Fitting a minibinder to a charged helical surface of a serine-tRNA ligase

This site poses a problem of mixed chemistry. Its helices display methionines, leucines and a phenylalanine among arginines, lysines and acids, so a binder has to cover greasy surface while leaving the neighboring charges with partners or with water. The target is a serine-tRNA ligase from Candidatus Bathyarchaeota archaeon, possibly a single domain of it, and the binder is a 70-residue minibinder.

Target sequence: MASKRRSRLMRIMEIDRELQRLENDSKYRDLRKNLKTLESSAVGSRQVRIGTPENLDRKVELRRNSPEMEDLIKRYREQLQEYQEKIDKLYHEKKALEKELFPT

Starting binder: SKTFAEKKAEIIEKLRALNPSPDELREFARLVQKHADPVPEEDGLPPTGDEYIVIMRFRLRRLAEAKAAA

Folding the sequences together gives this model.
């Protein structure tokens, strides 16, 4: 039977593995890359051609500062929110475990 | 999947990148060992390799935070 200390260390290892898996998730990485492109293009380029968050292979062409561009940015942020919430929850749990294992 | 040696090497590289002083290195090593000491009220066993990596990663992050705040 694993001790409370060992169980907490094991859980942190599991969290670290899951965080690494999420960071390397291909959809998550593509969504982040495309959102960065959209946000940098909102001011600079007159037009951008980019996939939708629901189908990264279906390209659409957008004008900067258009309502369509703002809507696409919002949809990218919404899709990313699910990933971000899971990452934040895991990170919060990890910090709580560390406080239990390594009190000041 | 990474081996213990690969995980440890990554930690050492990140530690060197923080440019720690000799005192900071001594404190890092002291705290890692302190956290690794068996807890008699628990199972009394030393950490496994992977558990040791968790301890080292924690201390590395705390050192990075301390240097960023300075």
């Amino acid at each position: 039977m694993a001790s409370k200390r060992r169980s907490r260390l094991m859980r942190i290892m599991e969290i670290d593995r899951e965080l690494q898996r999420l960071e390397n998730d291909s959809k998550y990485r593509d969504l982040r890359k495309n959102l960065k492109t959209l946000e940098s293009s909102a001011v600079g380029s007159r037009q951008v051609r980019i996939g939708t968050p629901e189908n990264l292979d279906r390209k659409v062409e957008l004008r900067r500062n258009s309502p369509e561009m703002e809507d696409l940015i919002k949809r990218y942020r919404e899709q990313l929110q699910e990933y971000q919430e899971k990452i934040d929850k895991l990170y919060h749990e990890k910090k709580a475990l560390e406080k239990e294992l390594f009190p000041t | 999947s990474k081996t213990f040696a690969e995980k440890k090497a990554e930690i050492i590289e990140k530690l060197r990148a923080l440019n720690p002083s000799p005192d900071e290195l001594r404190e890092f090593a002291r705290l890692v060992q302190k956290h690794a000491d068996p807890v008699p009220e628990e199972d009394g066993l030393p950490p496994t390799g992977d558990e040791y990596i968790v301890i080292m990663r924690f201390r590395l992050r705390r050192l990075a935070e301390a240097k960023a705040a300075a």

Every structure here, and every gain, loss or lack of change in binding, is a computed estimate rather than a measurement.

In the starting design, the binder's second helix ends near the target's R5 and F102, and the loop that follows runs past target residues S3 to R6. The binder's third helix lies across L9, I12, M13 and F102, and forms salt bridges with R6, D16 and E98. Each variant makes two swaps in the baseline, the best design so far, which makes it hard to credit either swap alone.

With H35Y and D50E, the binder is predicted to bind the target less tightly. In the baseline, binder H35 rests against the target's F102 and hydrogen bonds to R5 through its backbone, while binder D50, in the third helix, lies against M13. Both replacements are larger and may fit poorly, but the variant has no reliable modelled placement in which to check.

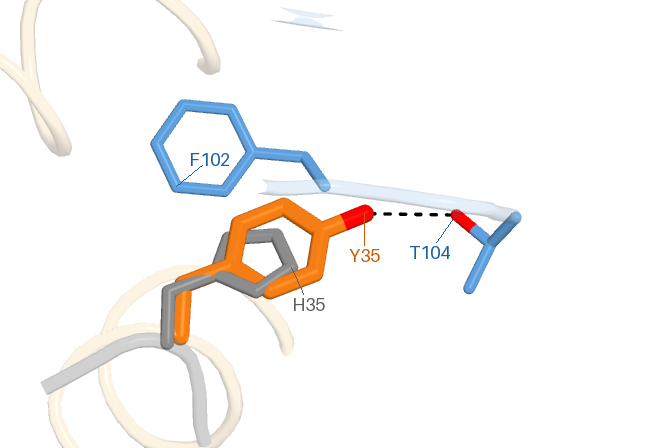
The H35Y swap near target F102 and T104, with the old side chain in gray, the new one in orange and target residues in blue. Dashes in these pictures mark polar contacts in a single prediction; the text follows the consensus of the predictions, so the two can differ.

The predicted effect of I55V and E65K is to reduce binding. Binder I55 touches the target's F102, whereas E65, farther along the third helix, has no lasting contact. Valine is a carbon shorter and may leave the ring less covered, and lysine adds positive charge near a basic target. Either could matter, since the new arrangement is uncertain.

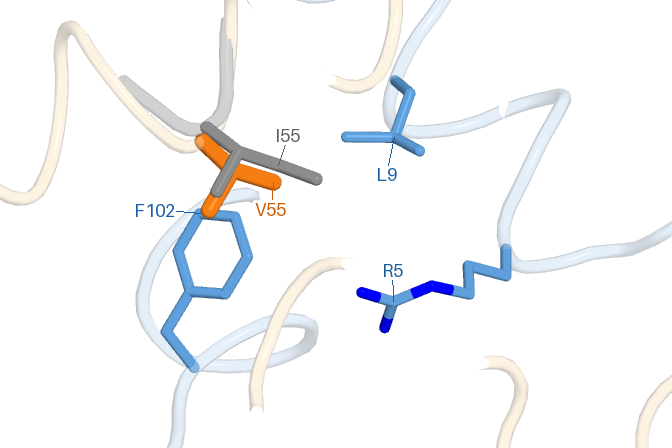
The I55V swap, with target R5, L9 and F102.

For the variant with N19G and D37M, predicted affinity stays about level. Both are loop positions: binder N19 makes no regular contact, and D37 only grazes the target's R5. Neither replacement engages the target, which suggests that these side chains contribute little. The starting design remains the baseline.

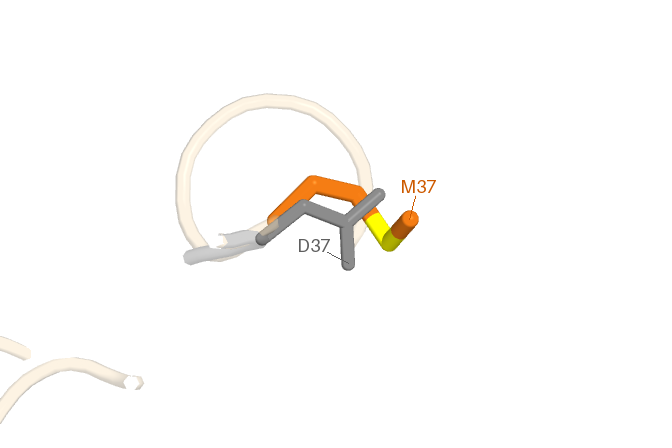
The D37M swap, with no target residue close enough to draw.

With D50I and V54L, the modelled binder appears to bind much less tightly. Binder V54 sits among the target's L9, I12 and M13, a helical turn from D50. More hydrocarbon might seem suited to this patch, yet the variant cannot be placed with confidence. Leucine may be too long for a space that valine fills, or the acid at position 50 may be missed.

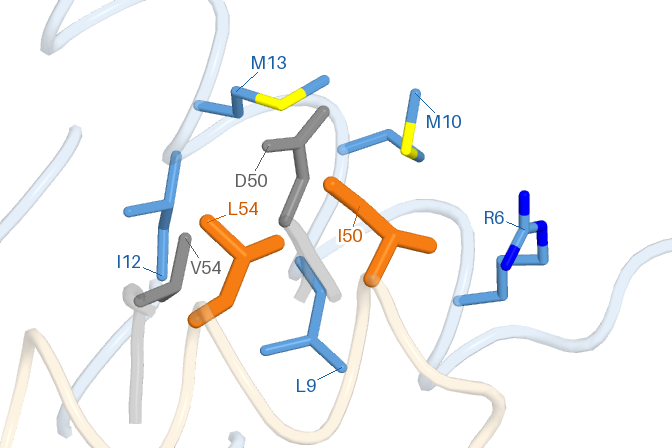
The V54L and D50I swaps, with target R6, L9, M10, I12 and M13.

What I55L and F58L do to predicted binding is reduce it sharply. Binder I55 and F58 both lean on the target's F102, and F58 also lies along E98. Leucine keeps both positions hydrophobic, but it moves the branch point of one and removes the flat ring of the other. No dependable pose emerges, and the likely lesson is that shape matters here as well as greasiness.

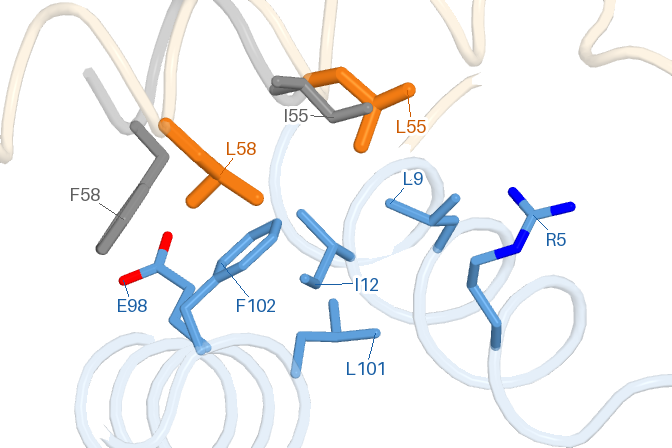
The F58L and I55L swaps, with target R5, L9, I12, E98, L101 and F102.

For the variant with L45P and R61M, computed affinity falls. In the binder's loop, L45 lies against the target's R6, and in its third helix R61 pairs with E98 while sitting near the like charge of K94. Methionine would remove that repulsion but also the salt bridge, and proline restricts the loop's backbone. The model is too unsettled to separate these effects.

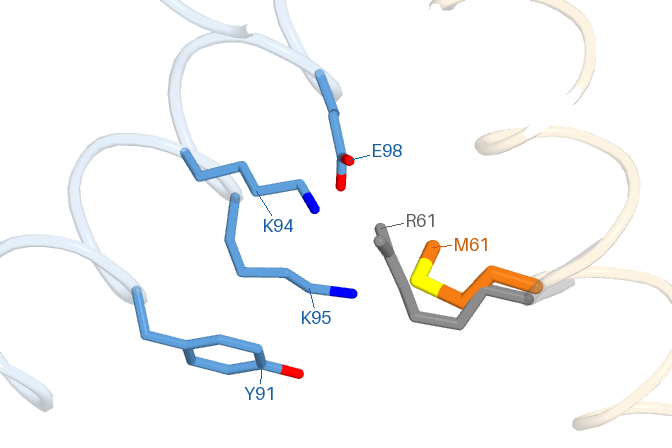
The R61M swap, with target Y91, K94, K95 and E98.

With E42Q and L45F, the binder is expected to bind about as tightly as before. Binder E42 lies along the target's S3, K4 and R5 and hydrogen bonds to the backbone of K4, but Q42 keeps none of this. F45 only brushes R5 and R6, and binder D43 loses its salt bridge with R6. The contacts do not explain why these losses cost so little, and the baseline is unchanged.

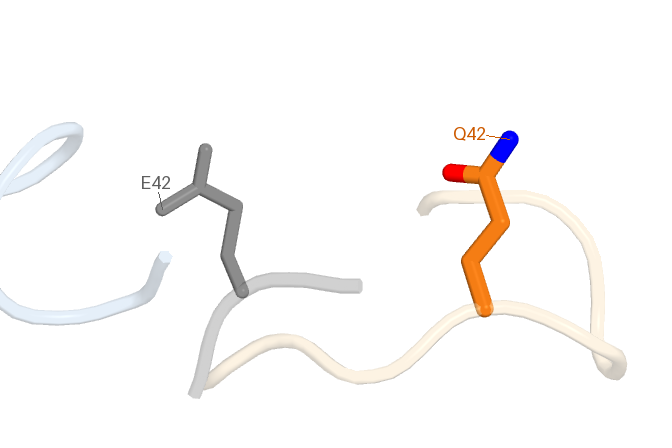
The E42Q swap, with the old binder laid onto the new pose and no target residue near enough to draw.

The computed effect of E51Y and I55P is a large loss of binding. Binder E51 forms a salt bridge with the target's R6 and packs against both R6 and L9. Tyrosine cannot supply that charge, and proline at position 55 removes a backbone hydrogen bond donor in mid-helix. Either could account for the lack of a well-defined complex.

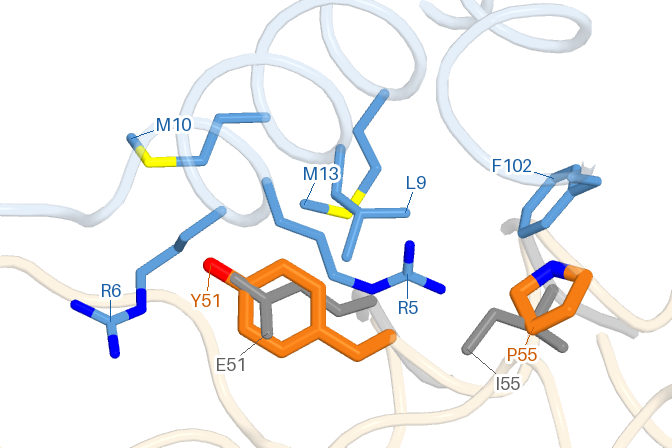
The E51Y and I55P swaps, with target R5, R6, L9, M10, M13 and F102.

For the variant with A36D and R57F, predicted affinity falls steeply. Binder A36, in the second helix, scarcely reaches the target's R5, while R57 forms a salt bridge with D16. Phenylalanine would offer that acid no polar partner, and aspartate is less comfortable in a helix than alanine. Both explanations are tentative, as the binder's position is unresolved.

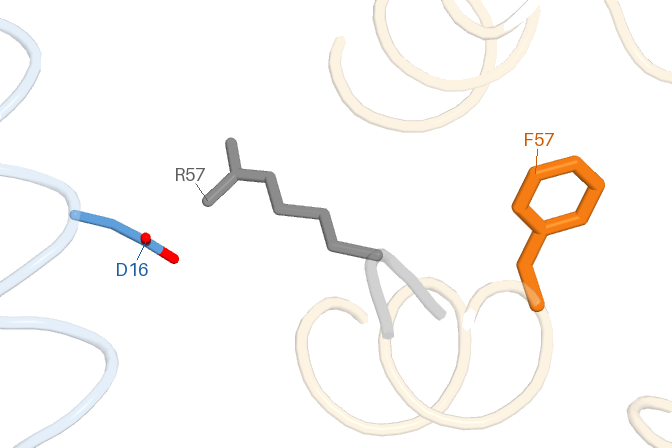
The R57F swap beside target D16, with the variant laid onto the earlier design's pose.

With V39Q and E51V, the binder is predicted to hold the target far less tightly. Binder V39, in the loop, gives the target's R5 a small nonpolar surface to rest on, and glutamine is longer and polar. Valine at position 51 cannot pair with R6. No trustworthy pose results, but this is another large loss that accompanies removal of E51.

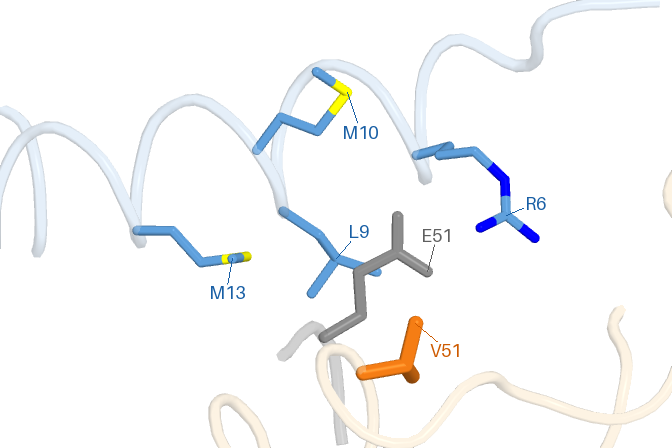
The E51V swap, with target R6, L9, M10 and M13.

What L45E and R57Q do to predicted binding is essentially nothing. Binder E45 gains a salt bridge with the target's R6, but D43 loses its own and E42 leaves S3. Q57 makes only faint contact with D16. The bridge from R57 therefore seems dispensable, unless E45 compensates, and its loss alone may not explain the R57F variant. The baseline is still the starting design.

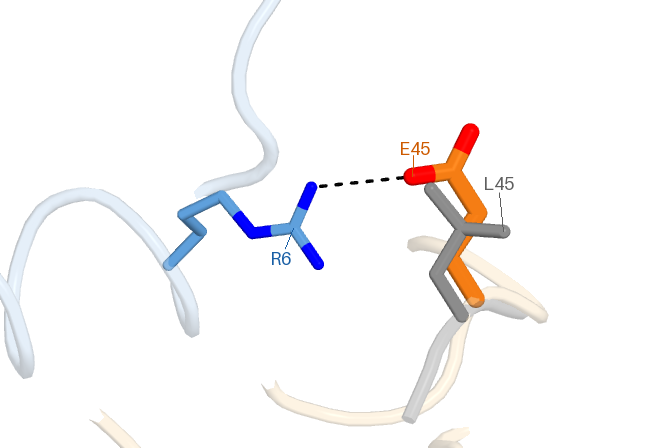
The L45E swap beside target R6.

For the variant with E42D and D43W, predicted affinity rises. The shorter binder D42 gives up the hydrogen bond to the target's K4, but gains one to S3 and forms salt bridges with R5 and R6. W43 makes no lasting contact, so the old bridge from D43 is gone. Nearby, binder E41 now hydrogen bonds to the backbone of R5, and the backbone of L45 bonds to R6. The loop seems to have resettled around a better placed acid. Both swaps enter the baseline.

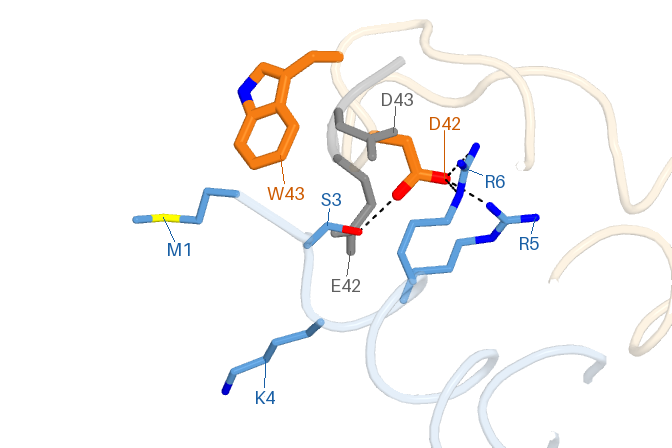
The E42D and D43W swaps, with target M1, S3, K4, R5 and R6.

With E41L and L45V, the binder appears in the model to bind far less tightly. Binder E41 lies against the target's S3 and R5, and leucine has no side-chain oxygen to bond with the backbone of R5. Valine could in principle keep the backbone bond that L45 makes to R6. That makes E41L the likelier cause, although the pose is too doubtful to confirm it.

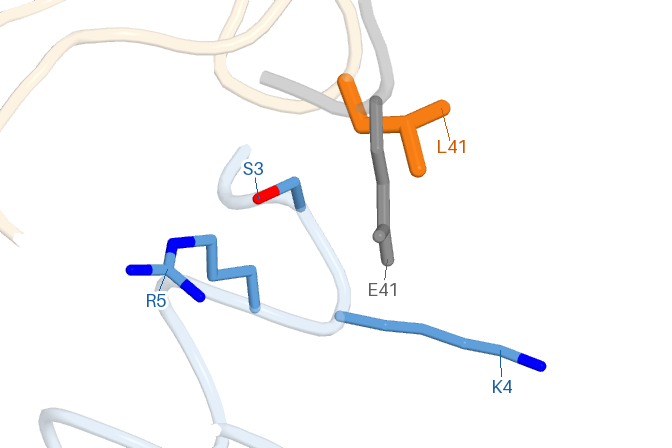
The E41L swap, with target S3, K4 and R5.

The predicted effect of L45T and R59F is to improve binding. Binder T45 hydrogen bonds to the target's R6, for which its hydroxyl offers a polar partner. In the third helix, R59 has no regular contact, but F59 reaches F102 and joins the nonpolar side chains around that ring. These gains presumably outweigh the lost packing of binder E41 against R5, and both swaps are carried forward.

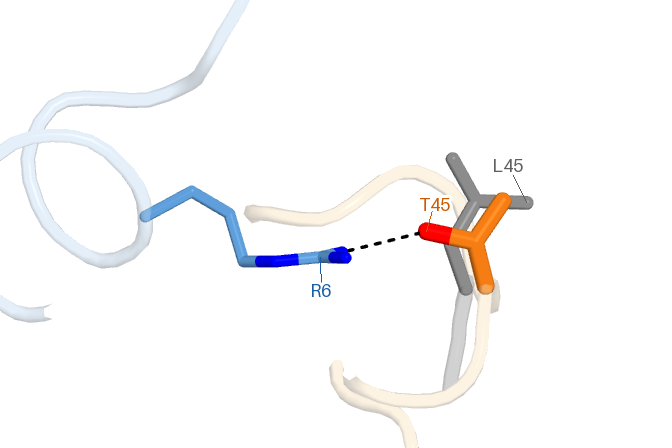
The L45T swap beside target R6.

For the variant with K7L and W43D, computed affinity rises. Binder K7, in the first helix, stays clear of the target, and L7 just reaches M13. Position 43 regains its original aspartate but still makes no steady contact. The clearer changes are indirect: binder D50 and E51 now pack against the target's M10, and D50 pairs with R17. Leucine may help seat the third helix, and both swaps make the binder more negative, which could suit this basic surface. This becomes the baseline.

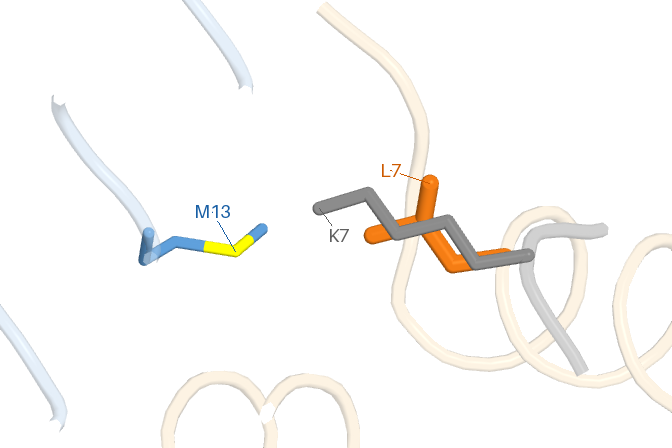
The K7L swap beside target M13.

With P38A and E51N, the binder is predicted to bind much less tightly. Unlike P38, binder A38 touches the target's R5 and hydrogen bonds to it through the backbone, and V39 gains contact with R6 and L9. But N51 touches only L9, losing the salt bridge with R6 and the packing against R6 and M10. Binder D42 also loses its bonds to S3 and R5, and E41 leaves S3. The shorter, neutral asparagine probably cannot hold R6, though removing proline may also loosen the loop.

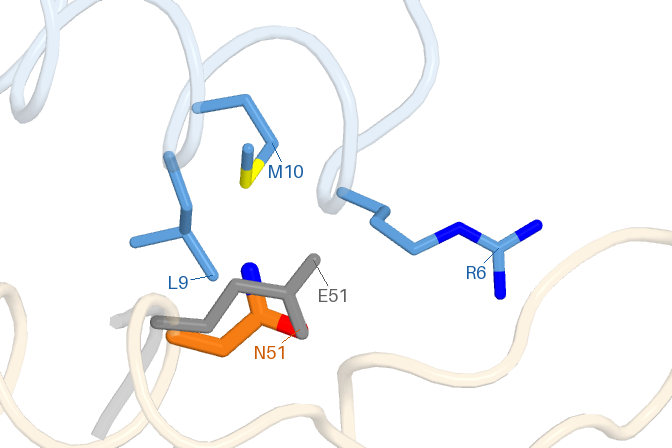
The E51N swap, with target R6, L9 and M10.

The best design overall carries K7L, E42D, L45T and R59F, with position 43 back to aspartate. It is predicted to bind far better than the starting design, and its interface is modelled with confidence.

Final binder: SKTFAELKAEIIEKLRALNPSPDELREFARLVQKHADPVPEDDGTPPTGDEYIVIMRFFLRRLAEAKAAA

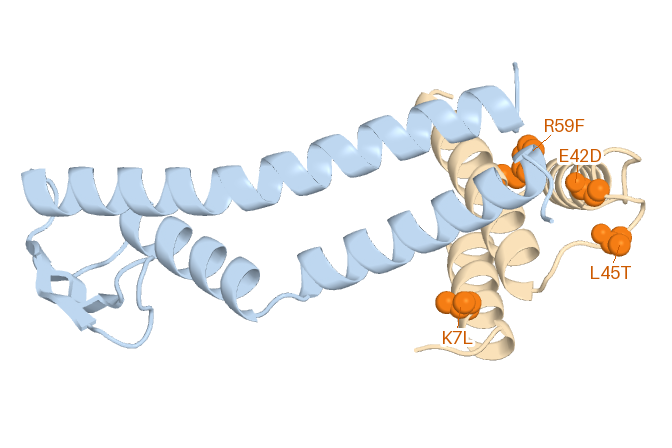
The final complex, with the target in pale blue, the binder in pale orange and the side chains that differ from the start as orange spheres.

The predictions favor a binder that meets the target's S3, R5 and R6 with well-placed oxygens: acids at binder positions 41, 42 and 51, and threonine at 45. Every variant that replaces E51 suffers a large predicted loss, although each has a second swap. For the target's L9, I12 and M13, they favor a compact valine at 54, with aspartate at 50 reaching toward R17. Around the target's F102, they favor keeping H35, I55 and F58 and adding phenylalanine at 59. Binder R57 and R61 supply partners for D16 and E98, though position 57 seems to tolerate glutamine, and leucine at 7 belongs to a favorable pair of swaps.

The changes to avoid, on these predictions, are removing the acid at 41 or 51, putting proline in the third helix, facing the target's D16 with a bulky nonpolar ring, and assuming that one hydrophobic side chain can stand in for another at 54, 55 or 58.